# Antibody contacts on an HMA domain

The target, an HMA domain-containing protein, presents a chemically mixed site. A histidine and a pair of cysteines sit at the start of a helix, flanked by glycines and glutamates. A binder must fit varied side chains, pair with exposed backbone and accommodate negative charge.

Target sequence: MSVSTYTVTGMTCGHCVSSVKEEVGEVPGVTGVDVDLQSGRVDVSGDPLDDAAIRAAIAEAGYEVAG

Starting antibody Fv: VH: EVQLQQSGVELVRAGSSVKMSCKASGYTSTNSFMNWVKQRPGQGLEWIGYNYVGSGSTTYNEKFKGKTTLTVDKSSNTAYMQLRSLTSEDSAVYFCARHDVGLIVGLKYYWGQGTTLTVSS VL: DIQMTQIPSSLSASLGDRVSISCRASQDIGNALNWYQQKPDGTIKLLIYFASTLDSGVPSRFSGSGSGTDYSLTISNLEQEDIATYFCQQSSTDKWTFGGGTKLEIK

The two are predicted to dock like this:
């Protein structure tokens, strides 16, 4: 079980957060998604964690990963 | 441009149930939340819950759990709200409200025209 | 749940006036605050989102301001078509809550 942390830009609302949780949560291996709206921090828990798939899911939710 | 068309006026007896619809037309996104909102006569707005259109998953206002069932049919772009065990307290106008999110679409909010429900004894 | 307190509950003003409506949240909502107009026929339209951003097609006489827990809607140069009930709504969480509304009348 590992945790990967992402900084996501463009989320301005609770539904914005929920969209990210929905899309990232469907990535195989993901068991948890924690999102802080004000900082844009997204913590993804799971095993295995596929960084490319998680980044693609964030883009599918309509947002960008900083850095 | 998304337009929301709600089903027509409902007059129903207490104790029964009703299912009303909200059809979206125009461009539709899966990064969308179909919300339902209640307004009793002369009263404010009360959020009932939503479906996330992409997965169909639901979140309810705790007050409406057990009273309502929210579903979406992606093939027809239609959301449904079922209200059960109707009482006079359920008499209200019910709005659907669609919230599109994401940087590409931008934050967009669309409202249906409302469905009036009258519950008779 | 985040409680939204909206004042005044009703407001009477003249054509051409400037009016303001106040909305306070029970906790910091980070500018995730919308304003809606409900016309007398019952139709609802978004005016402002994210505290101060005008929705497309909304006249510039509408403006929103505030941050943290305190927000306001200002309508300048009131016109007859502004007769409506106005609602604030927090969108900081995925469970929406609304202010109690402000009924605006033009005398």
């Amino acid at each position: 079980m590992s945790v990967s942390t992402y900084t996501v830009t463009g989320m301005t609302c609770g539904h914005c957060v929920s969209s990210v949780k929905e899309e990232v949560g469907e990535v195989p291996g993901v068991t948890g998604v924690d999102v802080d709206l004000q900082s844009g921090r997204v913590d993804v828990s799971g095993d295995p964690l596929d960084d490319a798939a998680i980044r693609a899911a964030i883009a599918e939710a309509g947002y960008e990963v900083a850095g | 441009e998304v337009q929301l068309q709600q089903s027509g006026v409902e007059l129903v007896r207490a104790g029964s149930s009703v299912k009303m619809s909200c059809k979206a037309s125009g461009y539709t996104s899966t990064n969308s939340f179909m919300n339902w909102v209640k307004q009793r006569p002369g009263q404010g707005l009360e959020w009932i819950g939503y479906n996330y259109v992409g997965s169909g998953s639901t979140t309810y206002n705790e007050k409406f759990k057990g009273k309502t069932t929210l579903t979406v049919d992606k093939s027809s772009n239609t959301a449904y709200m079922q209200l059960r065990s109707l009482t006079s307290e359920d008499s209200a106008v019910y709005f659907c409200a669609r919230h599109d999110v994401g940087l590409i679409v931008g934050l967009k909010y669309y409202w249906g025209q409302g469905t009036t429900l009258t519950v008779s004894s | 749940d985040i409680q939204m307190t909206q004042i005044p509950s009703s407001l009477s003003a003249s054509l051409g006036d400037r009016v303001s409506i106040s909305c306070r949240a029970s906790q910091d909502i980070g500018n995730a605050l919308n304003w809606y107009q409900q016309k007398p026929d019952g139709t609802i339209k978004l005016l402002i989102y994210f505290a101060s951003t005008l929705d497309s097609g909304v006249p510039s006489r509408f403006s929103g301001s505030g941050s943290g827990t305190d927000y306001s809607l200002t309508i300048s140069n009131l016109e007859q078509e502004d007769i409506a009930t106005y609602f604030c709504q927090q969108s900081s969480t995925d469970k929406w809550t609304f202010g109690g509304g402000t009924k605006l009348e033009i005398k």

All structures and outcomes here are computed, and none has been measured. HC and LC mark the antibody's heavy and light chains, and unprefixed residues belong to the target. Numbering is sequential along each chain. Each design is compared with the parent sequence, the best one so far.

## Heavy-chain contacts along the helix and strand

The first design combines HC Y50F, HC S57L and HC L103K, and predicted affinity is about unchanged. In CDR-H2, HC F50 keeps the contact with H15, while HC L57 lies against E22 instead of hydrogen bonding to it. In CDR-H3, HC K103 trades packing on G10, Y63 and E64 for a salt bridge to E64. Gains and losses may cancel.

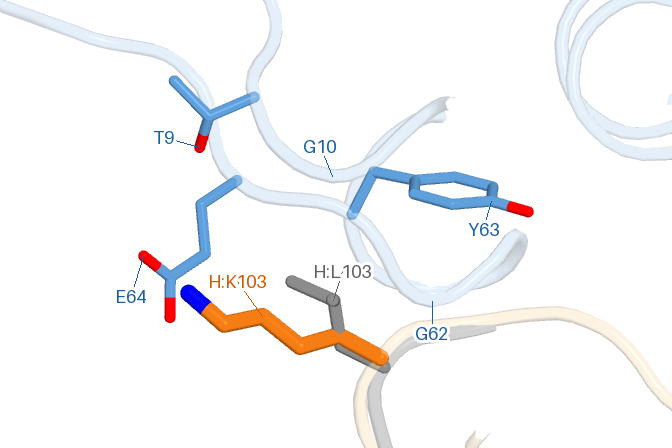
HC L103K near G10, Y63 and E64, with the old side chain gray, the new one orange and target residues blue. Each close-up shows one of several predicted models, with close polar atoms joined by dashes; the text goes by what most predictions agree on, which may be fewer bonds.

HC L103V alone also leaves predicted affinity essentially level. Valine no longer reaches E64, but it still meets G10 and Y63 and keeps the backbone hydrogen bond to G62. Packing against E64 therefore looks dispensable.

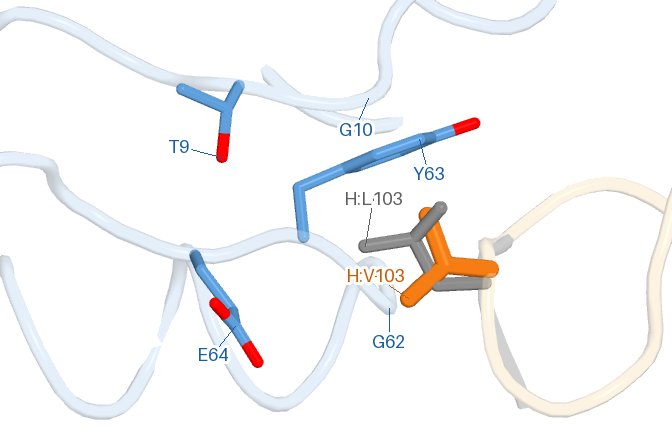
HC L103V beside G10, G62, Y63 and E64.

HC F33S, in CDR-H1, is predicted to destabilize the complex greatly. The phenylalanine spans H15, S18 and S19 on the helix, whereas serine reaches only H15. Its new hydrogen bond there apparently cannot replace the ring's broad coverage, and LC D94 also loses its bond to S18.

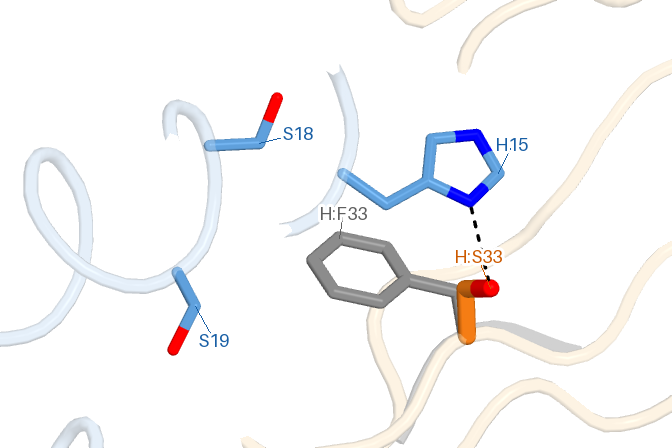
HC F33S facing H15, S18 and S19.

With HC Y52R, HC S55D and HC L103M, predicted affinity decreases. HC R52 turns a hydrogen bond with E23 into a salt bridge but gives up S19, and HC M103 makes the same contacts as valine. HC D55 replaces a hydrogen bond to E22 with a nearby like charge, and HC S57 loses E22 too. Repulsion is a plausible cause, though untested alone.

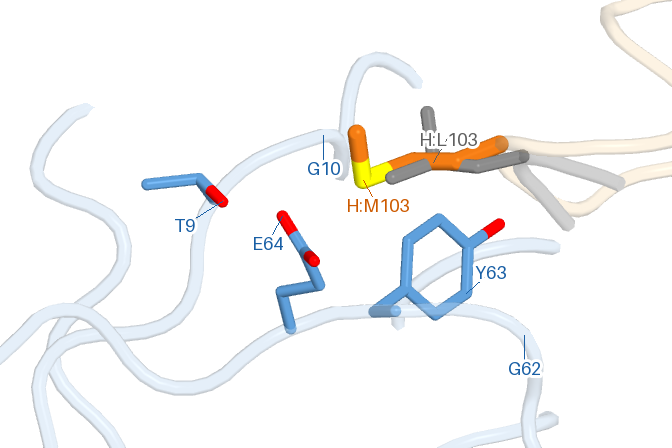
HC L103M near G10, G62, Y63 and E64.

## The CDR3 loops and the surroundings of H15

Together, HC G102Y, LC S92V and LC W96S sharply decrease predicted affinity. In the parent sequence, the backbones of HC G102 and LC S92 bond to Y63 and G14 respectively, and LC W96 rests on H15. The variant has no reliable modelled placement, so crowding by tyrosine and removal of the indole remain only possible explanations.

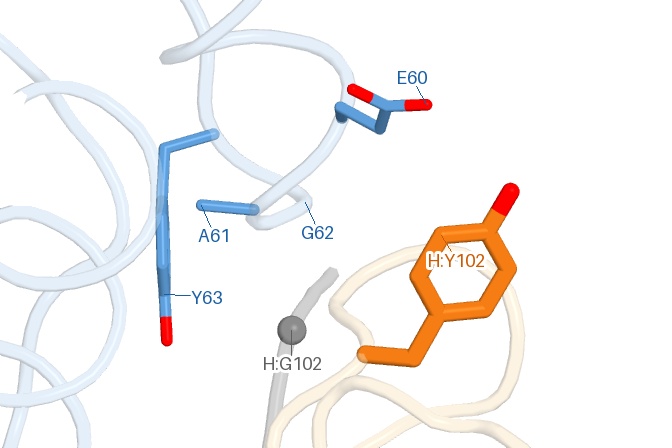
The site of HC G102Y, with A61, G62 and Y63.

HC Y50L is predicted to destabilize the complex. Leucine still touches H15, so the contacts explain little. The hydrogen bond from HC N31 to E60 disappears, but it also does in the neutral designs. Since phenylalanine is tolerated in the first design, a flat ring may suit the histidine better than a branched chain.

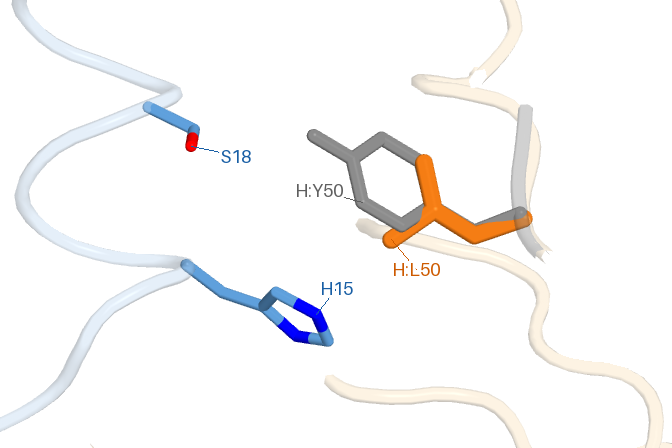
HC Y50L next to H15 and S18.

Predicted affinity decreases for the combination of HC N31L, HC Y50H and HC L103Y. HC L31 packs against E23, E60 and A61 but cannot make asparagine's hydrogen bonds to the target backbone. HC H50 adds a hydrogen bond to H15, while HC Y103 retains only its backbone link to G62. Either lost bonding or lost packing could be responsible.

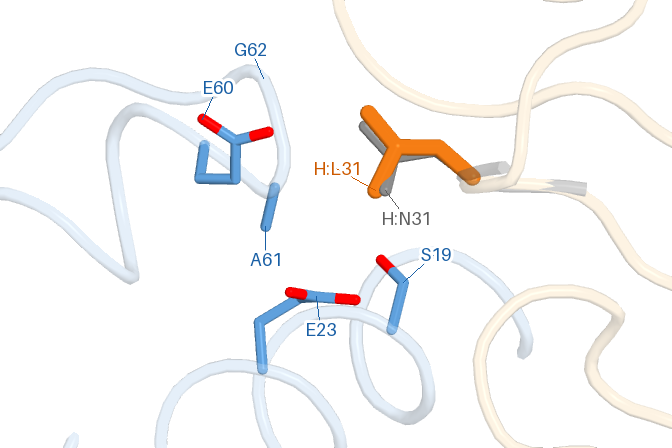
HC N31L among S19, E23, E60 and A61.

HC Y50V with LC G30A and LC S92A is predicted to destabilize the complex. HC V50 only grazes H15, consistent with a preference for a ring there, and LC D94 loses its backbone bond to H15. LC A92 preserves the backbone bond to G14. LC A30 just brushes Q38, where glycine has no steady contact.

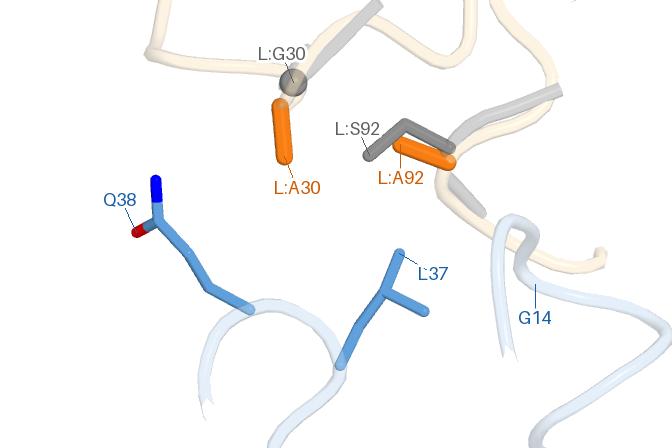
LC S92A and LC G30A, with G14, L37 and Q38.

A design carrying HC N31D, HC F33I and LC F50H shows a large decrease in predicted affinity. Its docking is too uncertain to assign contacts. Aspartate cannot donate asparagine's hydrogen bonds near E60 and A61, isoleucine removes the ring covering the helix, and histidine makes the partner of T12 more polar. Their effects cannot be separated.

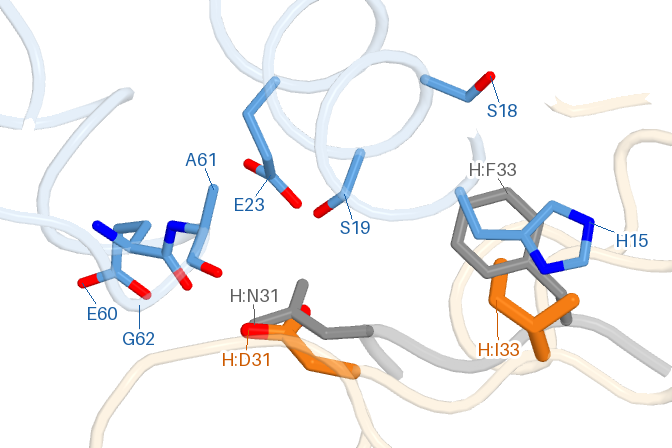
The sites of HC N31D and HC F33I, with H15, S18, S19, E60 and A61.

LC W96R, in CDR-L3, is predicted to destabilize the complex severely, and no dependable binding geometry emerges. Tryptophan offers H15 a broad, rigid surface, which a flexible, charged arginine probably cannot supply. This substitution stands alone, so it implicates the position directly.

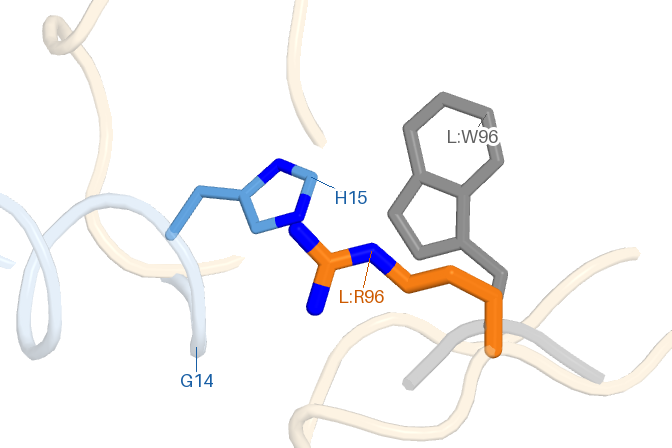
LC W96R laid onto the parent's pose, beside G14 and H15.

## The rim and the cysteine region

LC G30Y, in CDR-L1, increases predicted affinity. Tyrosine reaches across to lie against Q38 in a target loop, which glycine cannot do and alanine hardly does. The ring seems to extend the interface without costing any existing contact. This design becomes the parent sequence.

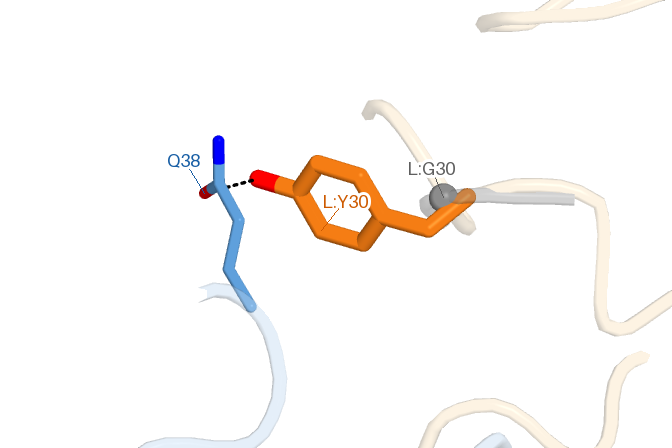
LC G30Y beside Q38.

HC V101F, in CDR-H3, greatly decreases predicted affinity. Valine fits against H15 and C16, and phenylalanine adds C13 and Y63. However, HC G102 loses its backbone bond to Y63, and HC L103 loses its packing on G10 and Y63. The larger side chain probably displaces the loop.

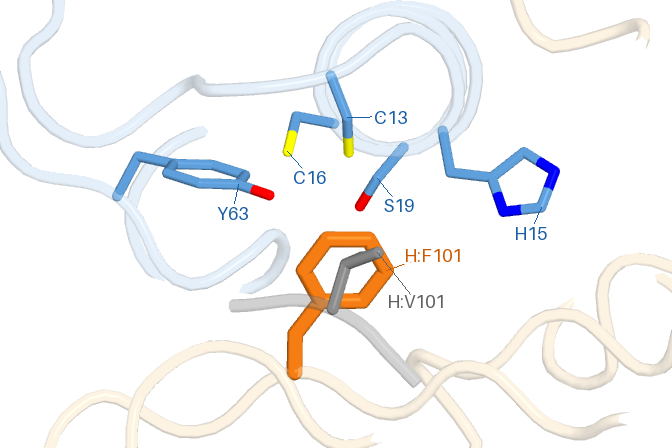
HC V101F among C13, H15, C16 and Y63.

Combining HC Y52P, HC S57R and LC S92F is predicted to destabilize the complex strongly. Proline abandons S19 and E23 and scarcely meets E22. Arginine finds no stable partner despite the nearby acids, and the hydrogen bonds from HC positions 55 and 57 to E22 both vanish. LC F92 keeps its bond to G14 and gains L37, which apparently cannot offset the losses.

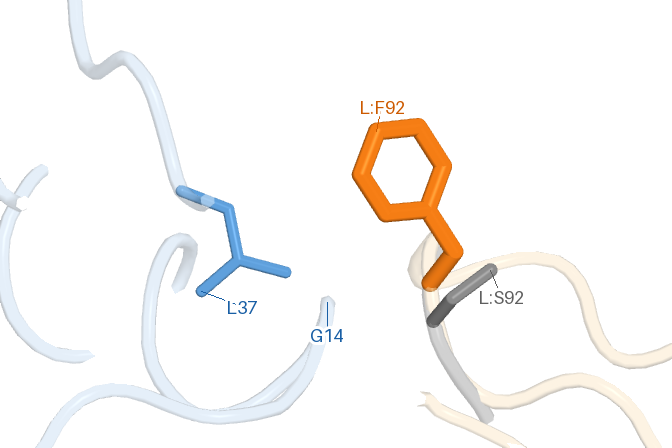
LC S92F near G14 and L37.

HC G54R makes little difference to predicted affinity. Where glycine has no lasting contact, arginine forms a salt bridge with E23 and bonds to the E60 backbone. Meanwhile HC N31 shifts its hydrogen bond from E60 to A61, and HC Y52 leaves S19. These rearrangements may offset the new charge pair.

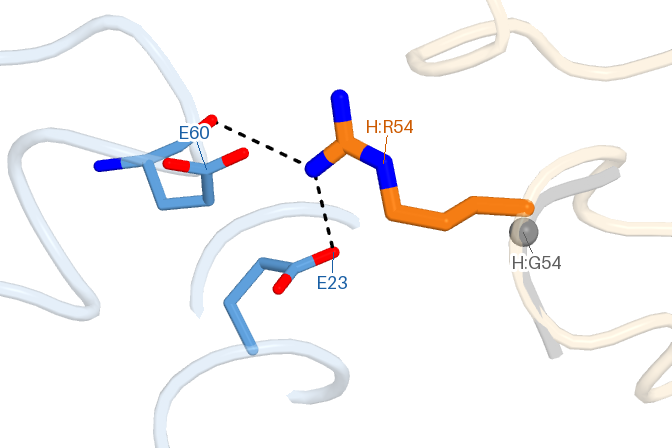
HC G54R with E23 and E60.

With HC V101I, predicted affinity decreases steeply. Isoleucine is just one methylene larger than valine, yet it keeps only H15 and loses C16. As with phenylalanine, the bond from HC G102 to Y63 breaks, suggesting that this position has almost no spare room.

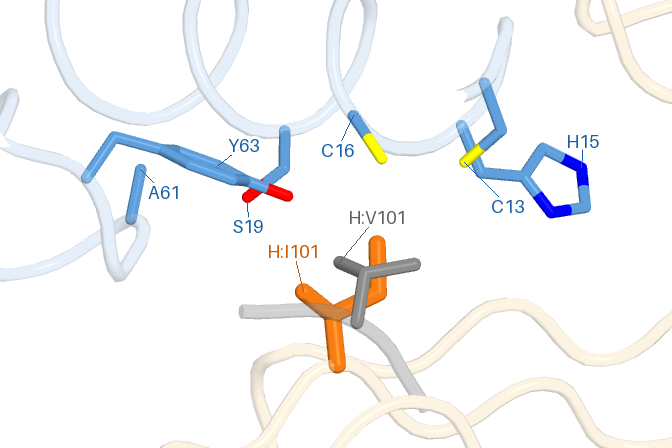
HC V101I near H15, C16 and Y63.

## The acidic edge and the backbone contacts

HC T30K, HC G54R and HC L103I together are predicted to stabilize the complex. Lysine, at a CDR-H1 position previously out of steady contact, forms a salt bridge with E60. Arginine pairs with E23, and isoleucine keeps all of leucine's contacts. HC G54R alone is neutral, so the gain presumably needs one or both of the other substitutions. All three carry forward into the new parent sequence.

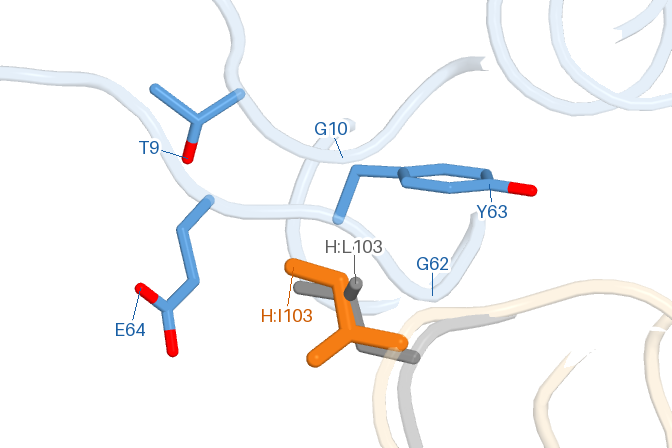
HC L103I against G10, G62, Y63 and E64.

HC N31H with HC I103L and LC S91D decreases predicted affinity. Histidine keeps the bond to E60 and gains packing on G62, but loses the hydrogen bond that asparagine makes to S19 in this parent. Leucine matches isoleucine's contacts. LC D91 preserves the backbone bond to G14 while adding a charge, and LC D94 loses its backbone bond to H15. No single cause is isolated.

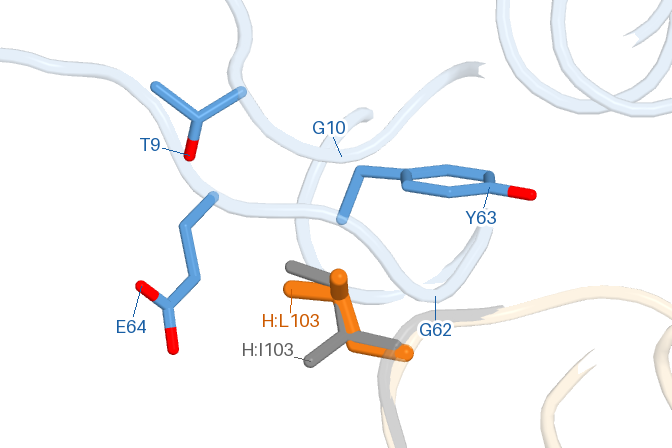
HC I103L beside G10, G62, Y63 and E64.

## What the target wants

The best design overall carries LC G30Y, HC T30K, HC G54R and HC L103I. Its predicted affinity is far higher than that of the starting Fv, and its interface is modelled with confidence.

Best sequence: VH: EVQLQQSGVELVRAGSSVKMSCKASGYTSKNSFMNWVKQRPGQGLEWIGYNYVRSGSTTYNEKFKGKTTLTVDKSSNTAYMQLRSLTSEDSAVYFCARHDVGIIVGLKYYWGQGTTLTVSS VL: DIQMTQIPSSLSASLGDRVSISCRASQDIYNALNWYQQKPDGTIKLLIYFASTLDSGVPSRFSGSGSGTDYSLTISNLEQEDIATYFCQQSSTDKWTFGGGTKLEIK

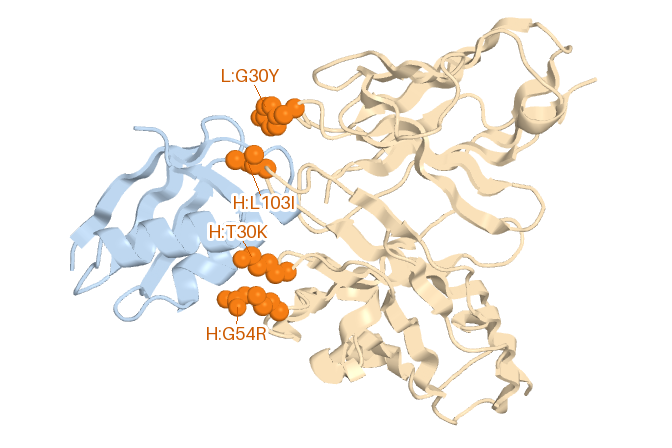
The final complex, with the target pale blue, the binder pale orange and side chains that differ from the start as orange spheres.

The predictions favor an aromatic enclosure around H15, built from HC F33, HC Y50 and LC W96, with HC H99 supplying a hydrogen bond. They favor a compact valine at HC 101 against H15 and C16. The best design also keeps backbone bonds from HC G102 to Y63, from HC 103 to G62, and from LC S91 and LC S92 to G14. HC 103 tolerates branched aliphatic side chains of differing size.

At the rim, the predictions favor tyrosine at LC 30 against Q38. On the acidic edge, they favor hydrogen-bond donors at HC 31, 52, 55 and 57, with HC K30 and HC R54 facing E60 and E23, although those salt bridges show a benefit only in combination with HC L103I. The changes to avoid are removing rings around H15, enlarging HC V101 and, less certainly, placing an acid beside E22.